User: The target is 3-oxoacyl-[acyl-carrier protein] reductase: MNTIDLNGKTAVVTGGAQGIGFAVAQRFIASGARVAIWDLDAARGADAVASLGEQAHFVRVDQADLGSVEAAAQATRDALGHVDILVANAGIAGSNGPTVDYDPAEFRKVIDVNLIGVFHVCRTLLPDMIAQGYGRVINVASIAGKEGNPNACAYSASKAGVIALTKTLGKETAALDIAVNCITPAAARTRIFEQMSQTHIDYMLSKIPRGRFLEVEEAANMVAWLASAENSFTTGAVFDLSGGRATY
The starting binder is a nanobody: EVQLVESGGGVVQPGGSLRLSCAASGFSIRYYFMYWYRQAAGIERELIASISDEGKTEYVDSVKGRFTISRDNSENTMYLQMNSLRAEDTGLYYCTAISDLIPDSGERGWDYWGQGTLVTVSS

In silico complex, binder last:
């Protein structure tokens, strides 16, 4: 593990109770930060902070609801004092099916959580960073936002929107020591893989030139650098974590 | 609301047969890999059978040749036909639906586990 100095920094990680978000929270704490885990699932959130120790705090949030996000931000300020780092990772996959058969209500729900929710979180926390003159924002998009995935119209559109939002926010805050970037993972190795058939796993691996899934710790390593003060120039950028599936 | 409901379990003699159903609501199973798992007392849940969205099937060795997974997309239901049942087949049987999208980013997806349906094979 490279030494990355996050001592004295405070972070919000949305969707931090599991997967990439949890690995990011672990890495931030290992690098000296205090972390507020924002998640909708209170039971997983409680388990996550129990595992992470005293440097972690849990705040229940529904990011599709602006009032919920504003309340979570206030609870976080009360617990941590300030917010230096935002990792906007929370999202949902939504249902799978071709666009012509896709439920419009499900489409709206995915957009509300994955895109509007990221907008809510960014608009609520960025003013604090602007007032401080310092911030680091990392949005977790997806390779689906670059390439589009068949049968995933809402998810793909939402993640493409997150990429565009990242570029906009990077330009808007460029005059300050604030960086806004995103990562675009392909398949990441999570607990769900223990529940999948080898046929399903092999199908997914066939799309990845590295021939293996991203480990969540590998994503956390990149996020940790992007969150550090050493990231003093790169903003509005899209960082690929697709193992060579996408080269842009 | 997304739901998967297992049914068709019961008590059966060794060598007997049962047919389990997994009824889906709130989404279409047509575009998912569908899975059957079982959990015996004191043991972790194990995958026993899967069927792809295109109908390709896969089984663990212990059930191969005895169990048949199938899907009826028009009824939004998956089935498990269990023949030549043995005492070691006793357990809670669960179904789930998994797409290739969910593992792409590690986001919250389909990890719902219902109550299951109990299969007891007893002499």
């Amino acid at each position: 593990m490279n030494t990355i100095d996050l001592n004295g920094k405070t972070a919000v990680v949305t969707g931090g109770a599991q997967g990439i978000g949890f690995a990011v929270a672990q890495r931030f704490i290992a690098s000296g930060a205090r972390v507020a885990i924002w998640d909708l699932d209170a039971a997983r959130g409680a388990d996550a902070v129990a595992s992470l120790g005293e440097q972690a705090h849990f705040v229940r949030v529904d990011q599709a609801d602006l009032g919920s996000v504003e309340a979570a931000a206030q609870a976080t300020r009360d617990a941590l004092g300030h917010v230096d780092i935002l990792v906007a990772n929370a999202g949902i996959a939504g249902s799978n099916g071709p666009t012509v058969d896709y439920d419009p209500a499900e489409f709206r729900k995915v957009i509300d959580v994955n895109l509007i929710g990221v907008f809510h979180v960014c608009r609520t926390l960025l003013p604090d960073m602007i007032a401080q003159g310092y911030g680091r924002v990392i949005n977790v998009a997806s390779i689906a936002g670059k390439e589009g995935n068949p049968n995933a119209c809402a998810y793909s559109a939402s993640k493409a929107g997150v990429i565009a939002l990242t570029k906009t926010l990077g330009k808007e805050t460029a005059a300050l020591d604030i960086a806004v970037n995103c990562i675009t993972p392909a398949a990441a190795r999570t607990r769900i893989f223990e529940q999948m058939s080898q046929t399903h796993i092999d199908y997914m691996l066939s799309k990845i030139p590295r021939g293996r899934f991203l480990e969540v710790e590998e994503a956390a390593n990149m996020v940790a650098w992007l969150a550090s003060a050493e990231n003093s120039f790169t903003t509005g950028a899209v960082f690929d974590l697709s193992g060579g599936r996408a080269t842009y | 609301e997304v739901q998967l409901v297992e049914s068709g379990g019961g008590v059966v003699q060794p060598g007997g047969s049962l047919r389990l159903s997994c009824a889906a609501s709130g989404f279409s199973i047509r575009y998912y890999f569908m899975y059957w798992y079982r959990q015996a007392a004191g043991i972790e849940r194990e995958l026993i059978a899967s069927i792809s969205d295109e109908g390709k099937t896969e089984y663990v060795d212990s059930v191969k040749g005895r169990f048949t997974i199938s899907r009826d997309n028009s009824e939004n239901t998956m089935y498990l036909q269990m023949n030549s049942l043995r005492a070691e087949d006793t357990g809670l049987y669960y179904c789930t639906a998994i797409s290739d999208l969910i593992p792409d980013s590690g986001e919250r997806g389909w990890d719902y586990w219902g109550q299951g349906t109990l299969v007891t094979v007893s002499s």
Where do they meet?

Advisor: The binder's CDR1 lies against the target loop around N96. Binder F33, Y35, Y37 and E58 line the target stretch from Q195 to H200, while CDR3 reaches target Y155, K159 and K207. Numbering is sequential along each chain, without an antibody scheme. All structures and binding outcomes here are computed predictions, not measurements. Each candidate is compared with the reference, the best design so far.

User: True or false: Y32F+S50E binds less tightly than the starting design.

Advisor: True, it is predicted to bind less tightly. Binder Y32 hydrogen-bonds to the backbone of target N96, and S50 only grazes target S197. Phenylalanine lacks the bonding hydroxyl, but the candidate has no reliable modelled pose, and neither replacement can be blamed alone.

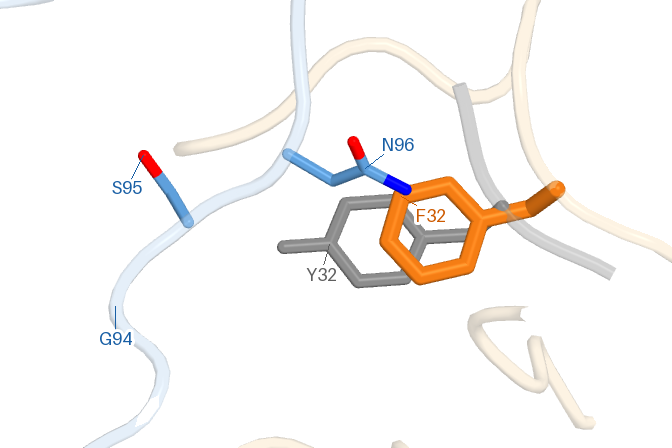
Y32F, with the old side chain in gray, the new in orange, and target G94, S95 and N96 in blue. In every panel, a dashed line is a polar contact in that particular model; a bond that most other predictions lack is treated as absent in the text.

User: What happens to binding with S99Y?

Advisor: It is predicted to go down. Like serine, tyrosine rests against target N96, and it adds a hydrogen bond to the target's P150 backbone. However, the binder shifts, and its Y31 loses hydrogen bonds to target N96 and D101. The ring may be too bulky for the original arrangement.

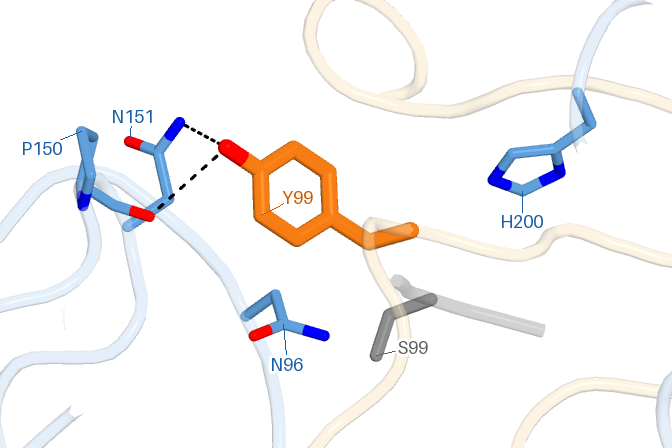
S99Y beside target N96, P150, N151 and H200.

User: How does W110I affect recognition of the target?

Advisor: Predicted recognition is essentially the same, so the reference stays. Tryptophan brushes target G94 and I192, whereas isoleucine packs against I192. Binder I98 loses its own contact with that residue while F33 gains contacts, so the changes may cancel.

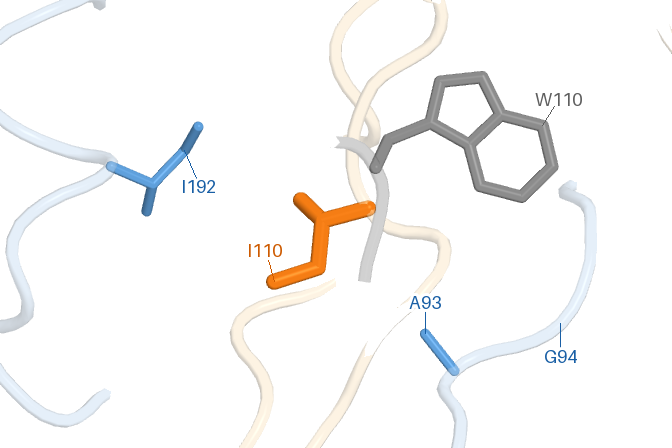
W110I near target A93, G94 and I192.

User: Does S28G+E58R make the binder less sticky?

Advisor: Yes, it is predicted to be less sticky, and no dependable pose emerges. Binder S28 has no stable partner, while E58 hydrogen-bonds to the backbone and side chain of target T199. Arginine may suit those bonds poorly, or glycine may loosen CDR1; their effects cannot be separated here.

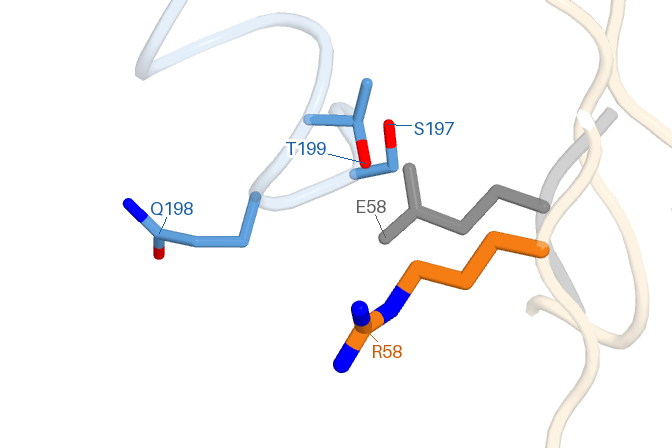
E58R beside target S197, Q198 and T199.

User: True or false: E58Q binds less tightly than the reference.

Advisor: False; modelled binding is roughly equal, and E58 stays. Glutamine preserves the hydrogen bonds to target T199, suggesting that this position needs polar groups at the right reach more than it needs negative charge.

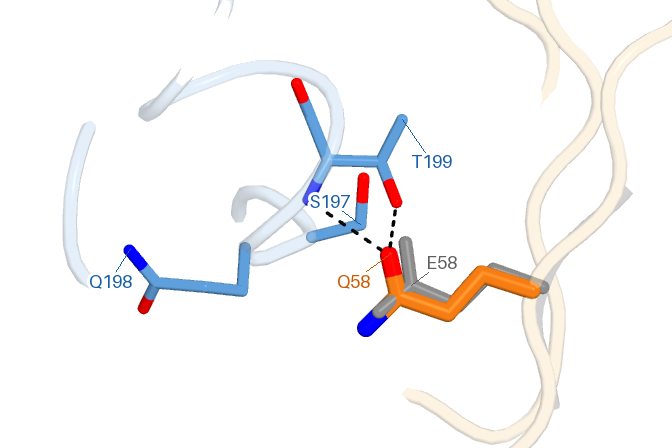
E58Q beside target S197, Q198 and T199.

User: What happens to binding with L101D?

Advisor: Predicted binding rises sharply, and this candidate becomes the reference. Leucine lies against target A152 and Y155. Aspartate instead hydrogen-bonds to target N149 and forms a salt bridge with target K207. Pairing a short acid with that lysine probably anchors CDR3, and neighbouring binder D100 gains a backbone hydrogen bond to target H200.

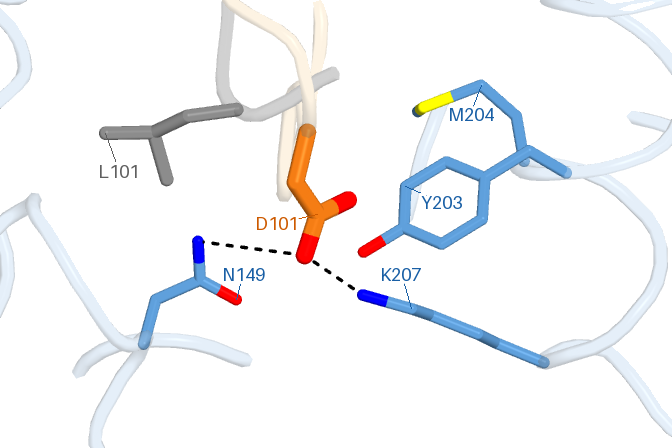
L101D, with the old binder laid onto the new pose, near target N149, Y203, M204 and K207.

User: How does D101G in the binder affect recognition?

Advisor: Recognition suffers greatly in the prediction. Glycine gives up the links to target N149 and K207 and finds no lasting substitute, while binder I102 loses contact with target M204. This suggests that aspartate contributes through its own interactions, beyond merely removing leucine.

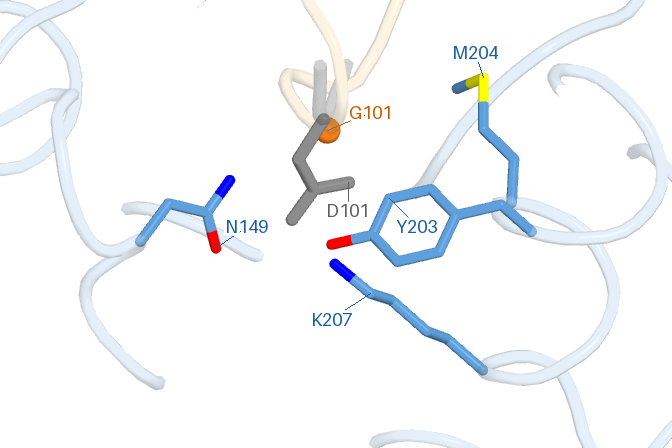
D101G near target N149, Y203, M204 and K207.

User: With Y112T, does the binder become less sticky?

Advisor: Yes, it is expected to be less sticky. Tyrosine only skims target G94 and S95, and threonine makes no consistent contact, so direct contacts explain little. Binder E107 loses its hold on target G91 and Y155, hinting that the ring supports the shape of CDR3.

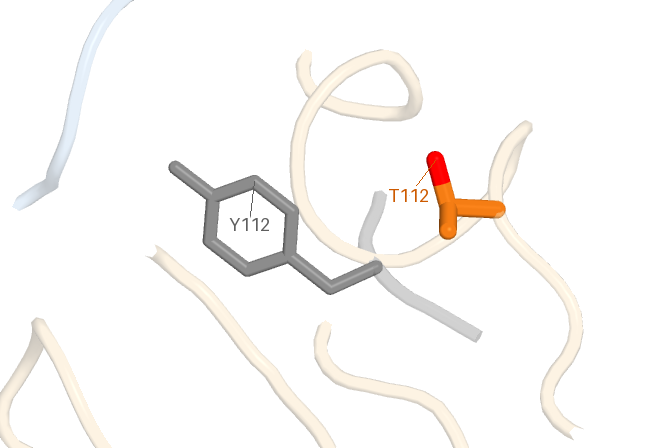
Y112T, with the old binder laid onto the new pose and no target residue close enough to draw.

User: True or false: Y31T binds less tightly than the reference.

Advisor: False; predicted binding is about equal, so Y31 remains. Tyrosine spreads across target N96, G97, P98 and N151. Threonine keeps the N151 contact and the backbone bond to N96, and adds hydrogen bonding to N96, which plausibly offsets the lost ring packing.

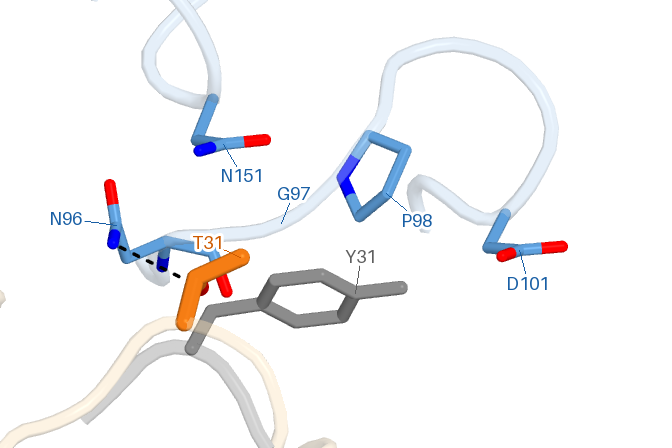
Y31T among target N96, G97, P98 and N151.

User: What happens to binding with D104H?

Advisor: It is predicted to stay put, and the reference is unchanged. Aspartate hydrogen-bonds to target S142 and touches P185 and A186. Histidine lacks that bond and sits against target I20 and P185, so the acid appears dispensable here.

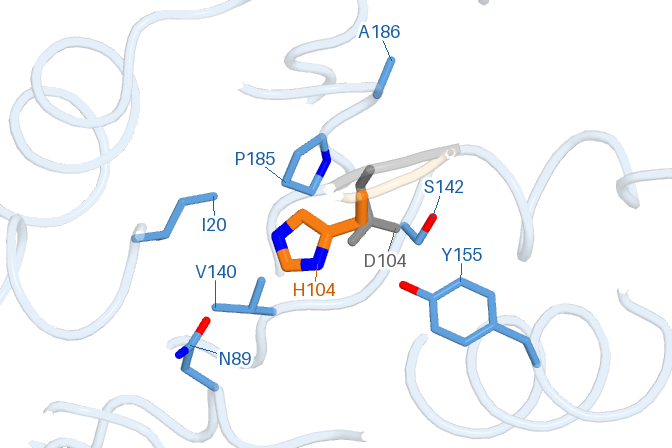
D104H among target I20, S142, P185 and A186.

User: I wonder what Y35L does to recognition.

Advisor: Modelled recognition suffers severely. Tyrosine packs against target M196 and S197 and hydrogen-bonds to S197 and H200. Leucine, shorter and without a hydroxyl, scarcely reaches target Q195 and S197. The position seems to need both reach and polarity.

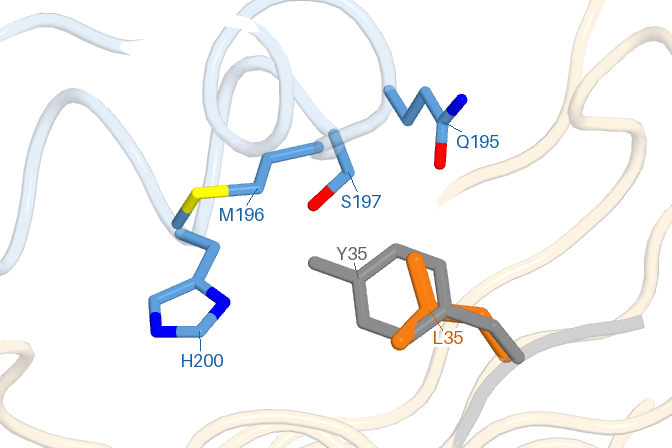
Y35L facing target Q195, M196, S197 and H200.

User: Does I98S leave the binder less sticky?

Advisor: Yes, far less sticky by prediction. Isoleucine presses against target H200, whereas serine makes only glancing contact with M196 and H200. Binder D100 also loses hydrogen bonds to target N96 and H200, although binder D101 gains a salt bridge to target R245. Hydrophobic bulk here probably helps seat the loop.

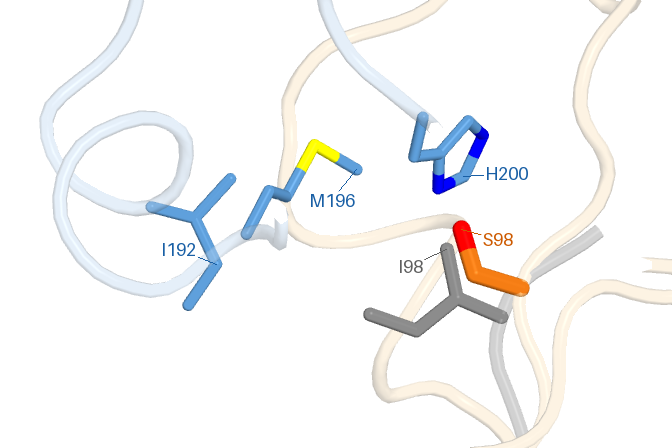
I98S near target I192, M196 and H200.

User: True or false: S99R binds less tightly than the reference.

Advisor: True, computed binding is weaker. Arginine retains serine's contacts with target N96 and H200 and adds hydrogen bonds to target A93, G94 and N96. The contacts don't explain the decline, though this result and the earlier tyrosine both fit a preference for a small residue.

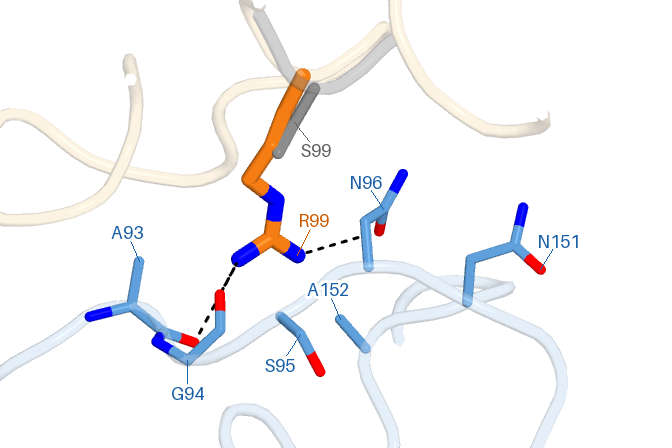
S99R beside target A93, G94, S95 and N96.

User: What happens to binding with Y32T+D101E?

Advisor: It is expected to fall. Threonine loses tyrosine's hydrogen bond to target N96 and most of its packing there. Glutamate keeps the salt bridge to target K207 and adds one to R245, but drops the bond to N149. Either replacement, or both, could be responsible.

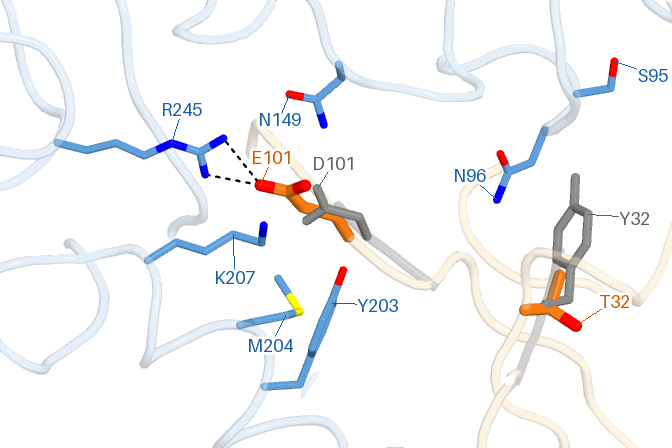
Y32T+D101E with target N96, N149, Y203, K207 and R245.

User: What is the effect of D104P+D111I on recognition?

Advisor: Predicted recognition improves, and both replacements enter the reference. Proline trades the hydrogen bond to target S142 for packing against it, and still touches P185 and A186. Binder position 111 only brushes target I192 before and after. In the framework, binder L47 gains contact with target Q195, and W113 with target I192. Proline may stiffen the loop favorably, but neither replacement is tested alone.

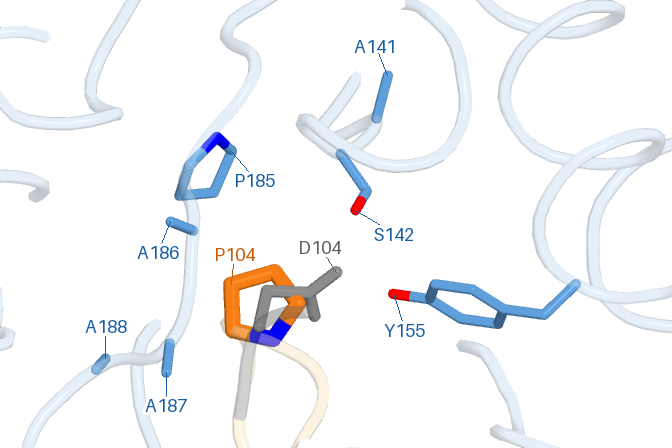
D104P among target S142, Y155, P185 and A186.

User: With D100L, does the binder become less sticky?

Advisor: No, it is predicted to be stickier, and it becomes the reference. Leucine gives up aspartate's hydrogen bond to target N96 but keeps the backbone bond to H200 and the packing against Y203. Binder D101 now also touches and hydrogen-bonds to target Y203. A nonpolar side chain may suit that aromatic ring better, and may spare binder D101 a repelling neighbour.

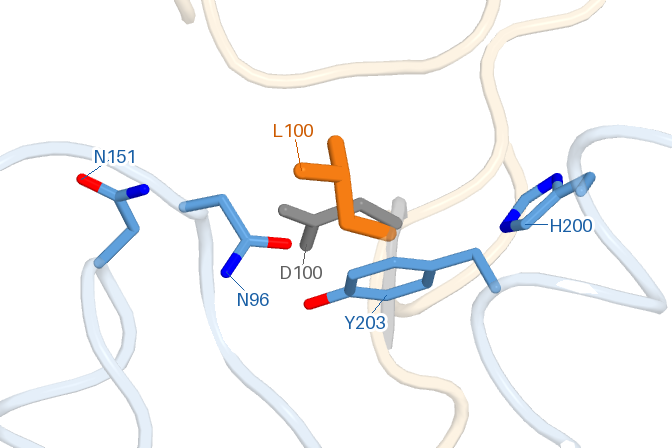
D100L near target N96, N151, H200 and Y203.

User: True or false: F33H binds less tightly than the reference.

Advisor: True, it binds less tightly in the model. Histidine retains phenylalanine's packing against target T199 and H200 and adds a hydrogen bond to S197. Yet binder D101 loses its salt bridge to target K207, and L100 its backbone bond to target H200. Those indirect losses may outweigh the gains.

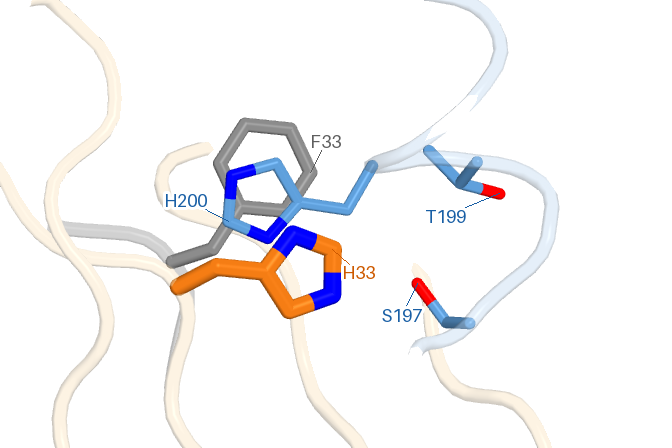
F33H beside target S197, T199 and H200.

User: Which design is best overall?

Advisor: The one carrying D100L+L101D+D104P+D111I. It has a confidently modelled interface and is predicted to bind far better than the start.
Its sequence is: EVQLVESGGGVVQPGGSLRLSCAASGFSIRYYFMYWYRQAAGIERELIASISDEGKTEYVDSVKGRFTISRDNSENTMYLQMNSLRAEDTGLYYCTAISLDIPPSGERGWIYWGQGTLVTVSS

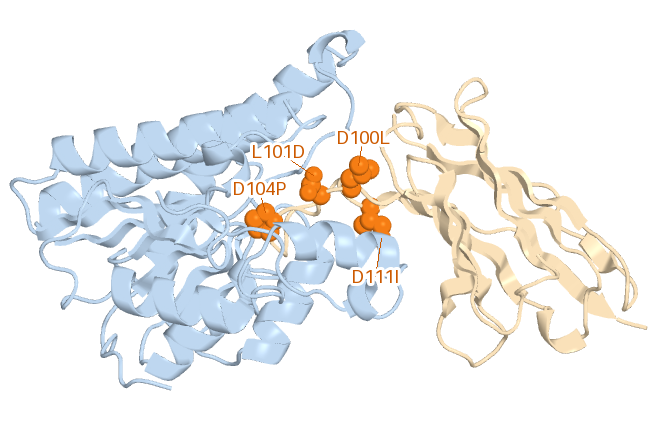
The whole final complex, with the target pale blue, the binder pale orange, and side chains that differ from the start as orange spheres.

User: What does this target want from a binder?

Advisor: The predictions most strongly favor aspartate at binder position 101, facing target K207; tyrosine at 35, bonding to target S197 and H200; and hydrophobic bulk at 98, against target M196 and H200. They also favor leucine at 100 beside target Y203, phenylalanine over histidine at 33, and P104 together with I111. Binder Y32 and E107 make polar contacts that look worth preserving, though neither is varied alone.

There is more latitude elsewhere in the binder: glutamate or glutamine at 58, tyrosine or threonine at 31, and tryptophan or isoleucine at 110 fare similarly. The predictions disfavor large residues at 99 and trimming the side chains at 35, 98, 101 or 112. They also caution against judging a replacement by its new hydrogen bonds alone, since a local gain can come with losses across the interface.